Scientist: The target is a dCMP deaminase family protein, with this sequence: MSEKWDRRFLALAEHIAQWSKDPSTKTGAVIVDHNNRVVSVGYNGFPRGVEDTVERLENREVKYKIIVHCERNALLFAHASVEGCRLYTWPFMSCATCAAMVIQAGITEVVAPFSDNPRWIADFDLAKKLFFEARVRVRLLS

The starting nanobody is: DVQLQESGGGLVQAGGSLRLSCAASGSIDDINIMGWWRQAPGKEREFVARIFNDGTIKLADSVKGRFTISIDSAENTLALQMNRLKPEDTAVYYCFAHGILTYWGQGTQVTVSS

Co-folded model of the target and the binder:
Amino acid sequence: MSEKWDRRFLALAEHIAQWSKDPSTKTGAVIVDHNNRVVSVGYNGFPRGVEDTVERLENREVKYKIIVHCERNALLFAHASVEGCRLYTWPFMSCATCAAMVIQAGITEVVAPFSDNPRWIADFDLAKKLFFEARVRVRLLS
Amino acid sequence: DVQLQESGGGLVQAGGSLRLSCAASGSIDDINIMGWWRQAPGKEREFVARIFNDGTIKLADSVKGRFTISIDSAENTLALQMNRLKPEDTAVYYCFAHGILTYWGQGTQVTVSS
Repeated sequence: MSEKWDRRFLALAEHIAQWSKDPSTKTGAVIVDHNNRVVSVGYNGFPRGVEDTVERLENREVKYKIIVHCERNALLFAHASVEGCRLYTWPFMSCATCAAMVIQAGITEVVAPFSDNPRWIADFDLAKKLFFEARVRVRLLS
Repeated sequence: DVQLQESGGGLVQAGGSLRLSCAASGSIDDINIMGWWRQAPGKEREFVARIFNDGTIKLADSVKGRFTISIDSAENTLALQMNRLKPEDTAVYYCFAHGILTYWGQGTQVTVSS
């Protein structure tokens, strides 16, 4: 896979992330097929039709229960099979819970920037282990 | 599987220098990122430096100009040269490697006295 296309799809994922209303962490996902065609996109947010009230967005306990991660939105809104597709996420790789869903959806390769953020080290380590066991290729870019 | 072994830690006075080493062994052909994190008592691990196999380097802002990261591919050894050390550099320094999985060393203590 060429580095040029990786940078293009990561830039797209970054752009999609900016649509998120999450005041803390904005994330974006792009799913592409082997011909570099975009199959789906997603950003983290409350379910469609659920009100984005300030109270909910600023209440961490409630927000974490109802917010849908960018990977999950991209998978749920795909109108075609994602079997064998690549997943690009920004600004970092999938957490372990999303990794499990990405695996079950049939994604075979995941690409994200390398993150120097200490907050999720253990979760990313677990996610990589899940991907390895499931034979999903992980590429972390500079 | 990959094993990482740190060495070179110790006690040094402020303004001094230390060189940390991390020897990698095992199934190392798939490793594409190596680097260093550190953890001071009571704090979260903090990124220090990394190097990609294409030679791309990143250093944390707090160590730029003082620390240098390098790799000796003939010895499969990662090094961290730490100059002009400060008491706030006191921490356990962990070597890490990313390949198919993430691998961590056991850590080496660096103590900088004032």

Colleague: All structures and effects on binding here are a model's predictions, presumably reasonable but not measured.

Scientist: Numbering each chain sequentially, the first step is T102H. The binder's T102, in CDR3, rests against target D125 and hydrogen-bonds to it. What happens?

Colleague: The design ranks lower, and the model can no longer place it confidently. Histidine may be too bulky for that spot. The start remains the working design.

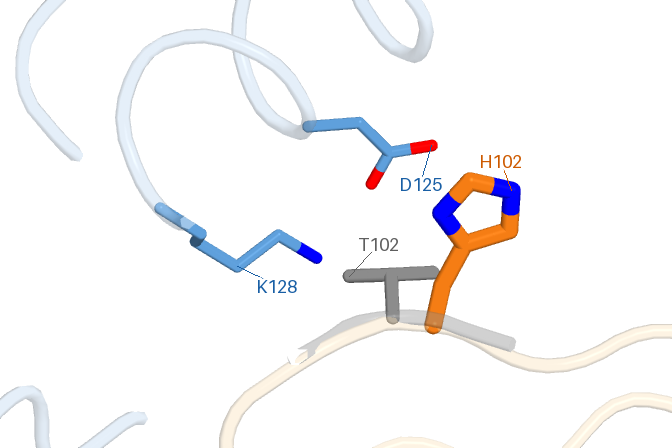
Close-up of T102H near target D125 and K128, with the old side chain gray, the new one orange and target residues blue. Dashes in these pictures mark polar contacts in a single prediction; the text counts only contacts that most of the models share.

Scientist: And T102G, which removes the side chain facing target D125?

Colleague: That is predicted to be harmful too, with no reliable pose. Glycine gives up the hydroxyl and may loosen the loop, so T102 stays.

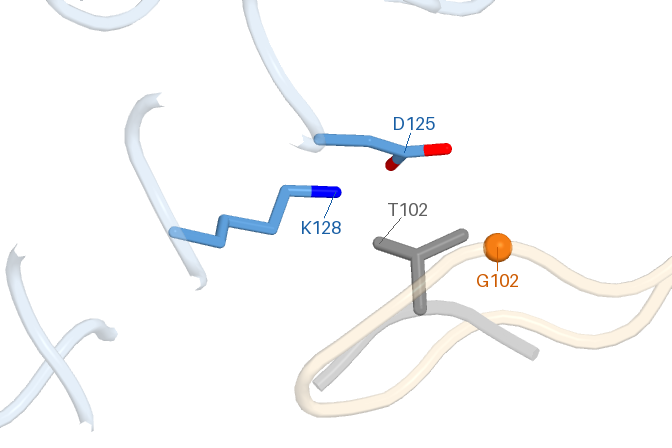
T102G with target D125 and K128.

Scientist: G99 in CDR3 hydrogen-bonds to target K128 through its backbone. How does G99S fare?

Colleague: Predicted affinity is lower, and the binding position becomes uncertain. The loop may need a backbone shape that comes easily to glycine and less so to serine.

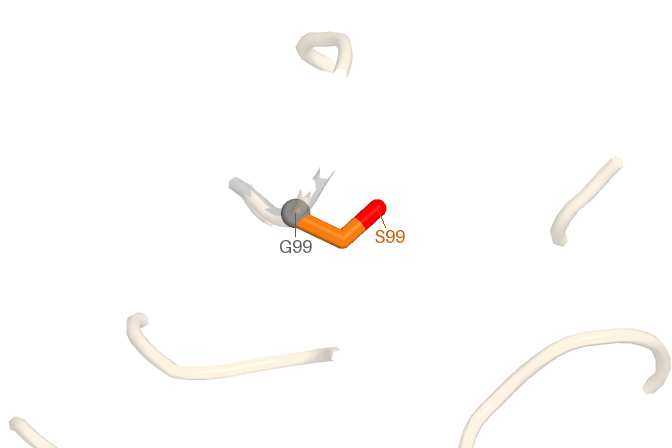
G99S, with no target residue close enough to be drawn.

Scientist: In CDR2, F52 lies against target L141 and S142. What about F52I?

Colleague: It ranks lower, without a trustworthy pose. A branched side chain probably cannot cover the target's chain end as the flat ring does.

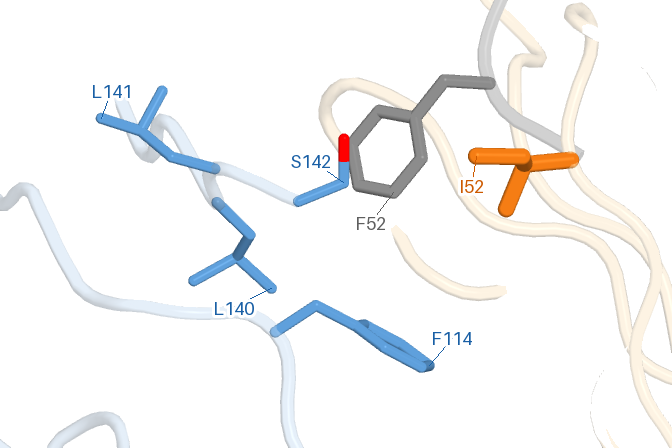
F52I with target F114, L140, L141 and S142.

Scientist: Back at the glycine bonded to target K128, what does G99Q do?

Colleague: The substitution is predicted to be harmful, and no clear pose emerges. As with serine, I suspect the backbone shape.

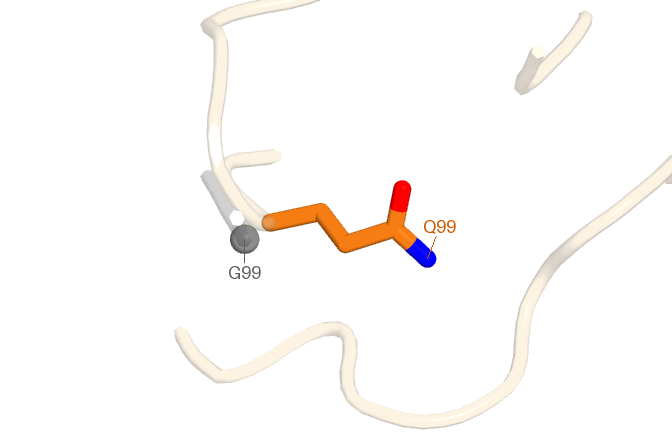
G99Q, with no target residue within drawing range.

Scientist: L101 in CDR3 leans on target K129 and F132. How is L101F?

Colleague: Predicted affinity is lower, and the placement is again doubtful. An aromatic partner for F132 sounds appealing, but the ring may not fit where leucine does.

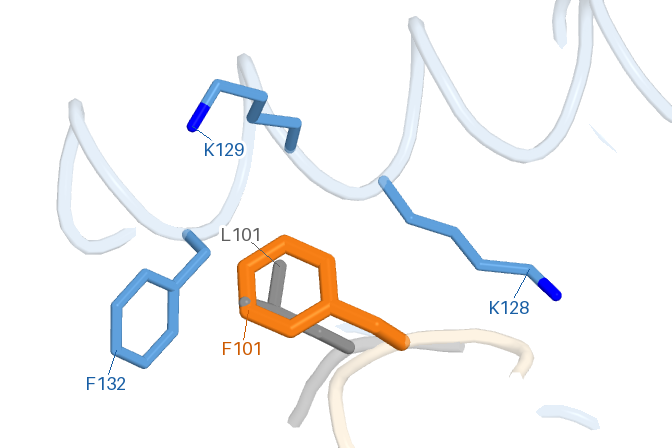
L101F with target K128, K129 and F132.

Scientist: Suppose G99R and L101P come together, changing the residue bonded to target K128 and the one against K129 and F132.

Colleague: The pair ranks lower and gives no dependable pose. Arginine adds positive charge near lysines and proline constrains the loop, so either could be responsible. The working design is still the start.

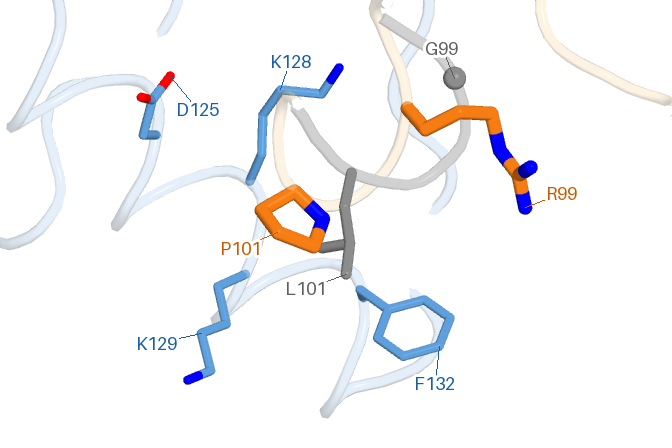
G99R and L101P laid onto the earlier design's pose, with target D125, K128, K129 and F132.

Scientist: H98 in CDR3 touches target F114 and hydrogen-bonds to K128. What comes of H98D?

Colleague: Predicted affinity is far higher, and this becomes the working design. D98 gives up the contact with F114 but forms a salt bridge with K128. A carboxylate likely suits the positive lysine much better than a mostly neutral histidine does.

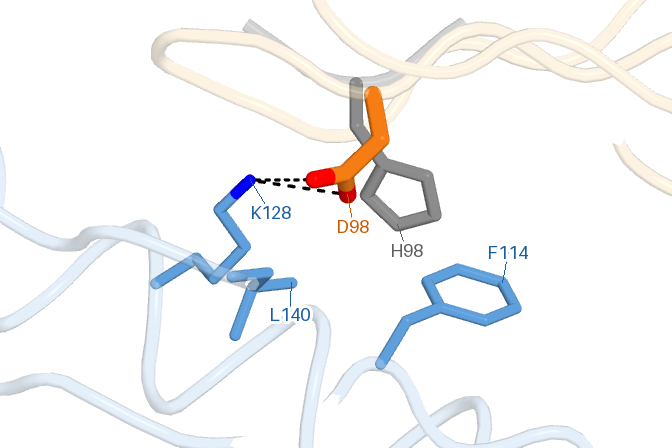
H98D with target F114, K128 and L140.

Scientist: Next are D29S and T56S together. D29 in CDR1 has no stable target contact, while T56 in CDR2 rests on target S142.

Colleague: They are predicted to be helpful, and both are carried forward. S29 stays clear of the target and S56 only grazes S142. The contacts don't explain the gain, and neither substitution can be credited alone.

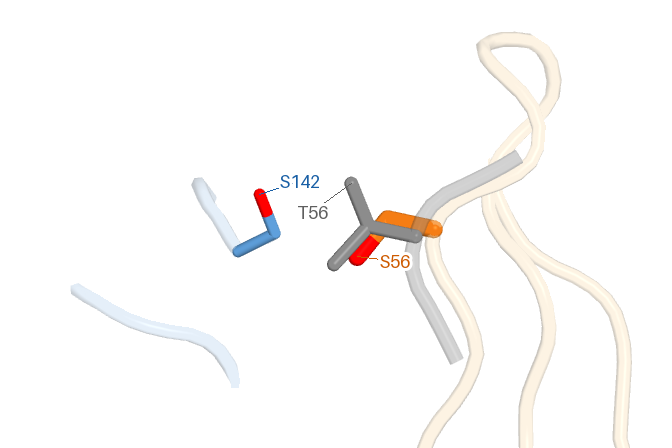
T56S with target S142.

Scientist: R50 in CDR2 and F96 in CDR3 both press on target F114. What if they become R50I and F96I?

Colleague: That ranks far lower. I50 still reaches F114, but I96 loses its hold. Binder R45 also parts from target I121, and binder F52 from target L140. The shorter side chains probably enclose F114 less well, though their shares of the loss are unclear.

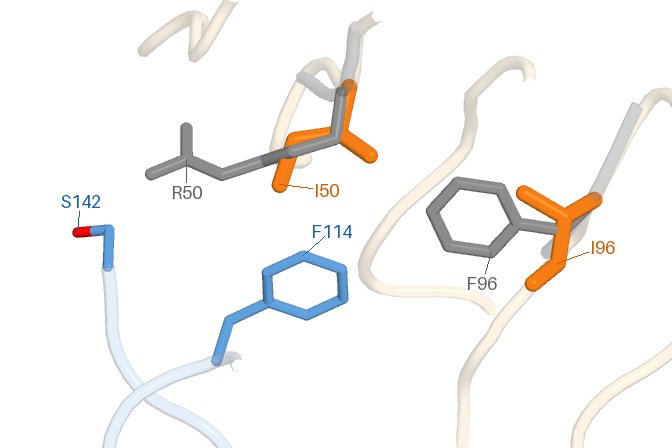
R50I and F96I with target F114 and S142.

Scientist: I100 in CDR3 sits on target F132. Does I100V matter?

Colleague: It is predicted to be harmless, with no gain, so the working design keeps I100. Valine still meets F132, which suggests the extra carbon adds little.

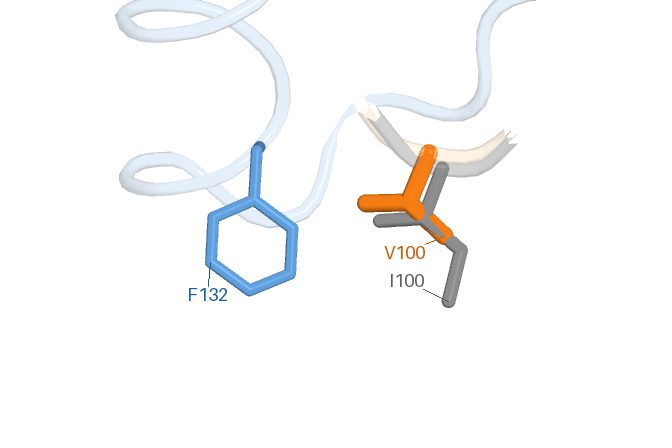
I100V with target F132.

Scientist: Now I33V with S56T. I33 in CDR1 contacts target F114, and S56 just brushes target S142.

Colleague: Predicted affinity is lower. V33 keeps F114, T56 settles back on S142, and binder D98 picks up F114. However, binder F47 loses F114 and binder F52 loses target L140. Restoring threonine may undo some of the earlier gain, but this pair cannot establish that.

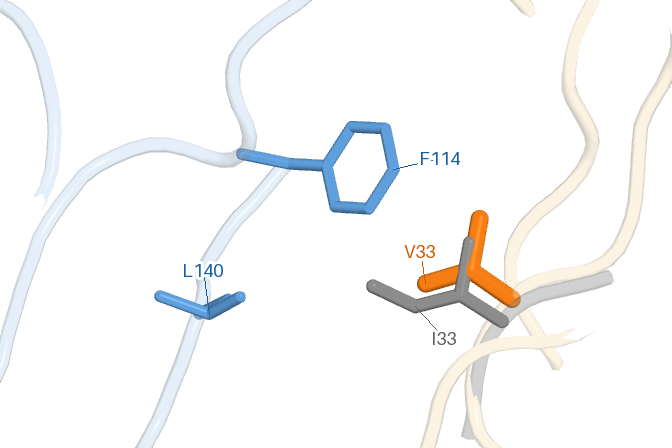
I33V with target F114 and L140.

Scientist: What about I33F with F52Y? I33 touches target F114, and in the working design F52 spans F114, L140, L141 and S142.

Colleague: The combination is predicted to be very harmful. F33 still meets F114, but Y52 retains only S142, and binder F47 comes off F114. Polar contacts appear from binder R50 to target D116, from the L101 backbone to K128, and from T102 to D125. They apparently cannot make up for the hydrophobic packing, which the added bulk may disturb.

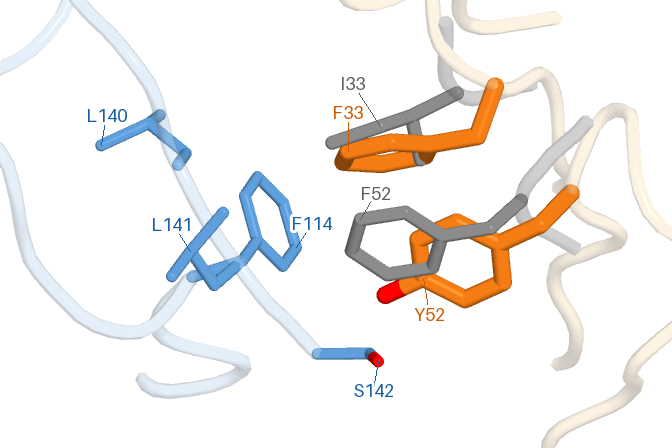
I33F and F52Y with target F114, L140, L141 and S142.

Scientist: D54 in CDR2 has no lasting contact with the target. How does D54N do?

Colleague: It ranks higher and joins the working design. N54 makes no lasting contact either, so the reason is uncertain. Removing a negative charge might ease longer-range repulsion or settle the loop.

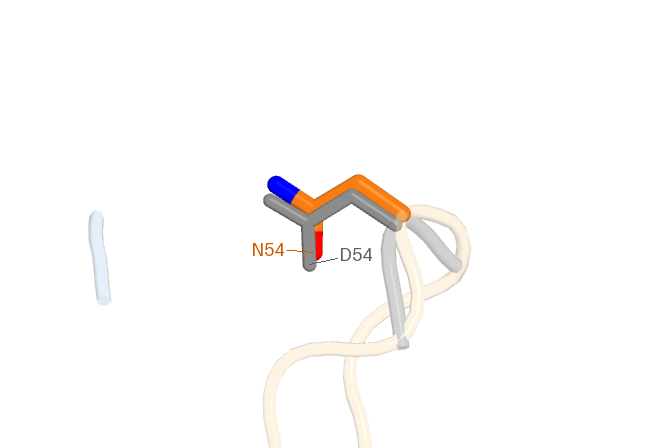
D54N, with no target residue near enough to be shown.

Scientist: I33 now lies against target F114 and L140. What does I33A do?

Colleague: Predicted affinity is about the same, and I33 stays. Alanine loses both contacts, while the binder's L101 backbone gains a hydrogen bond to target K128, and T102 gains bonds to D125 and K128. Either these compensate or the isoleucine contributes little.

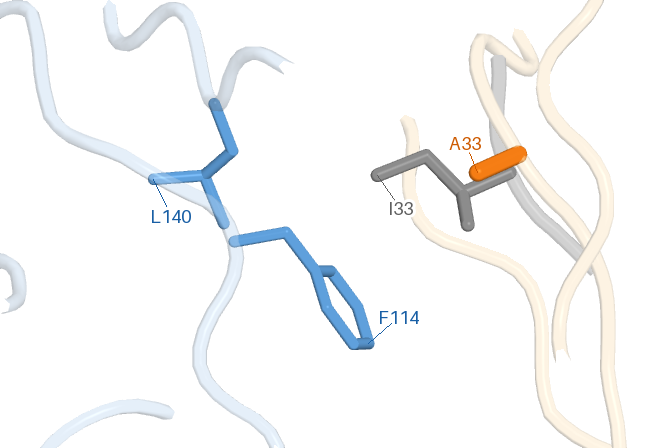
I33A with target F114 and L140.

Scientist: And F96L alone, replacing the ring that meets target F114?

Colleague: The design ranks lower, so F96 stays. Leucine hardly reaches F114. Binder W37 gains F114 but loses target N117, while binder R45 loses I121 and F47 loses F114. The ring seems to support the neighboring framework contacts as well as making its own.

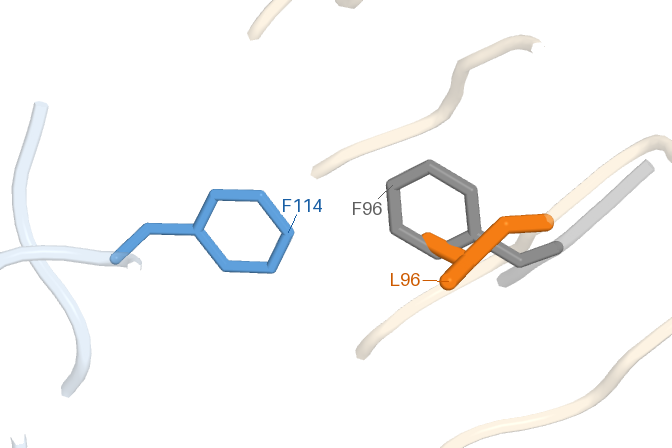
F96L with target F114.

Scientist: Consider G99N with I100R, where G99 has the backbone bond to target K128 and I100 rests on F132.

Colleague: Together they are predicted to be harmless but no better, and are not adopted. N99 keeps the bond and R100 lies against F132. Asparagine can take backbone shapes typical of glycine, which may explain the tolerance. But serine and glutamine were tried before H98D, so the background differs too.

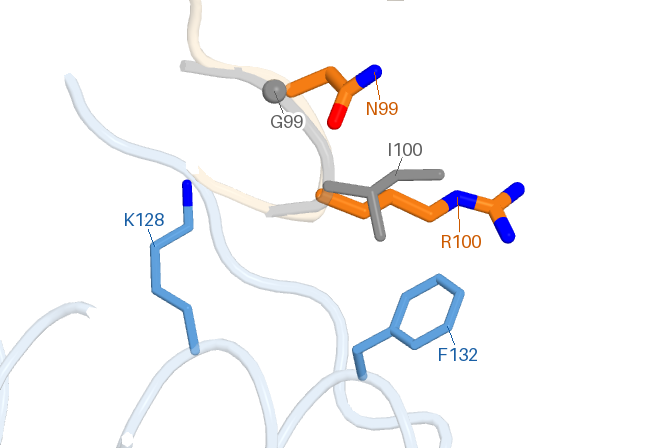
G99N and I100R with target K128 and F132.

Scientist: R50 lies against target F114. What happens with R50K, which keeps the charge?

Colleague: Predicted affinity is far lower, and the model finds no convincing pose. Charge alone seems insufficient. Arginine's flat guanidinium group may pack against the ring in a way lysine cannot.

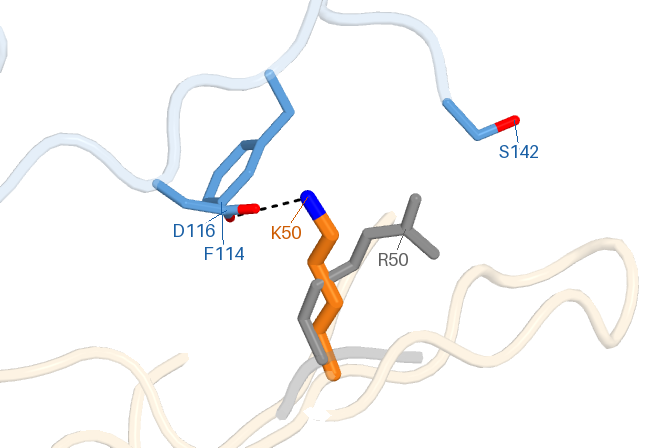
R50K with target F114, D116 and S142.

Scientist: Which design comes out best overall?

Colleague: The one carrying D29S, D54N, T56S and H98D. It ranks far higher than the start, although its predicted interface is only moderately confident. Its sequence is: DVQLQESGGGLVQAGGSLRLSCAASGSISDINIMGWWRQAPGKEREFVARIFNNGSIKLADSVKGRFTISIDSAENTLALQMNRLKPEDTAVYYCFADGILTYWGQGTQVTVSS

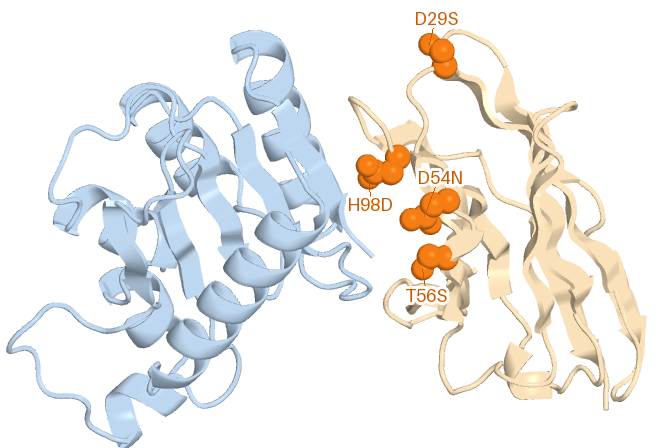
The whole final complex, with the target pale blue, the binder pale orange and side chains that differ from the start as orange spheres.

Scientist: So what does this target want from a binder?

Colleague: The predictions favor a close fit around target F114, with arginine at binder position 50 and phenylalanine at 96 and 52, the latter also covering target L140 to S142. They favor aspartate at binder position 98 to pair with target K128, the largest gain from a single substitution.

Along that helix, they favor glycine at binder position 99, with asparagine possibly acceptable, leucine at 101 against target K129 and F132, and threonine at 102 beside D125. Binder framework residues W37, F47 and W104, with K58 in CDR2, cover target D116 to I121 and D125, though none is varied here. Binder positions 33 and 100 look more forgiving, and neutral polar residues at 29 and 54, with serine at 56, accompany gains the contacts don't explain.

The predictions argue against shrinking binder residues 50, 52 or 96, enlarging 33 and 52 together, adding bulk at 101 or 102, or stripping 102 of its side chain. Extra polar contacts do not appear to repay lost packing around target F114.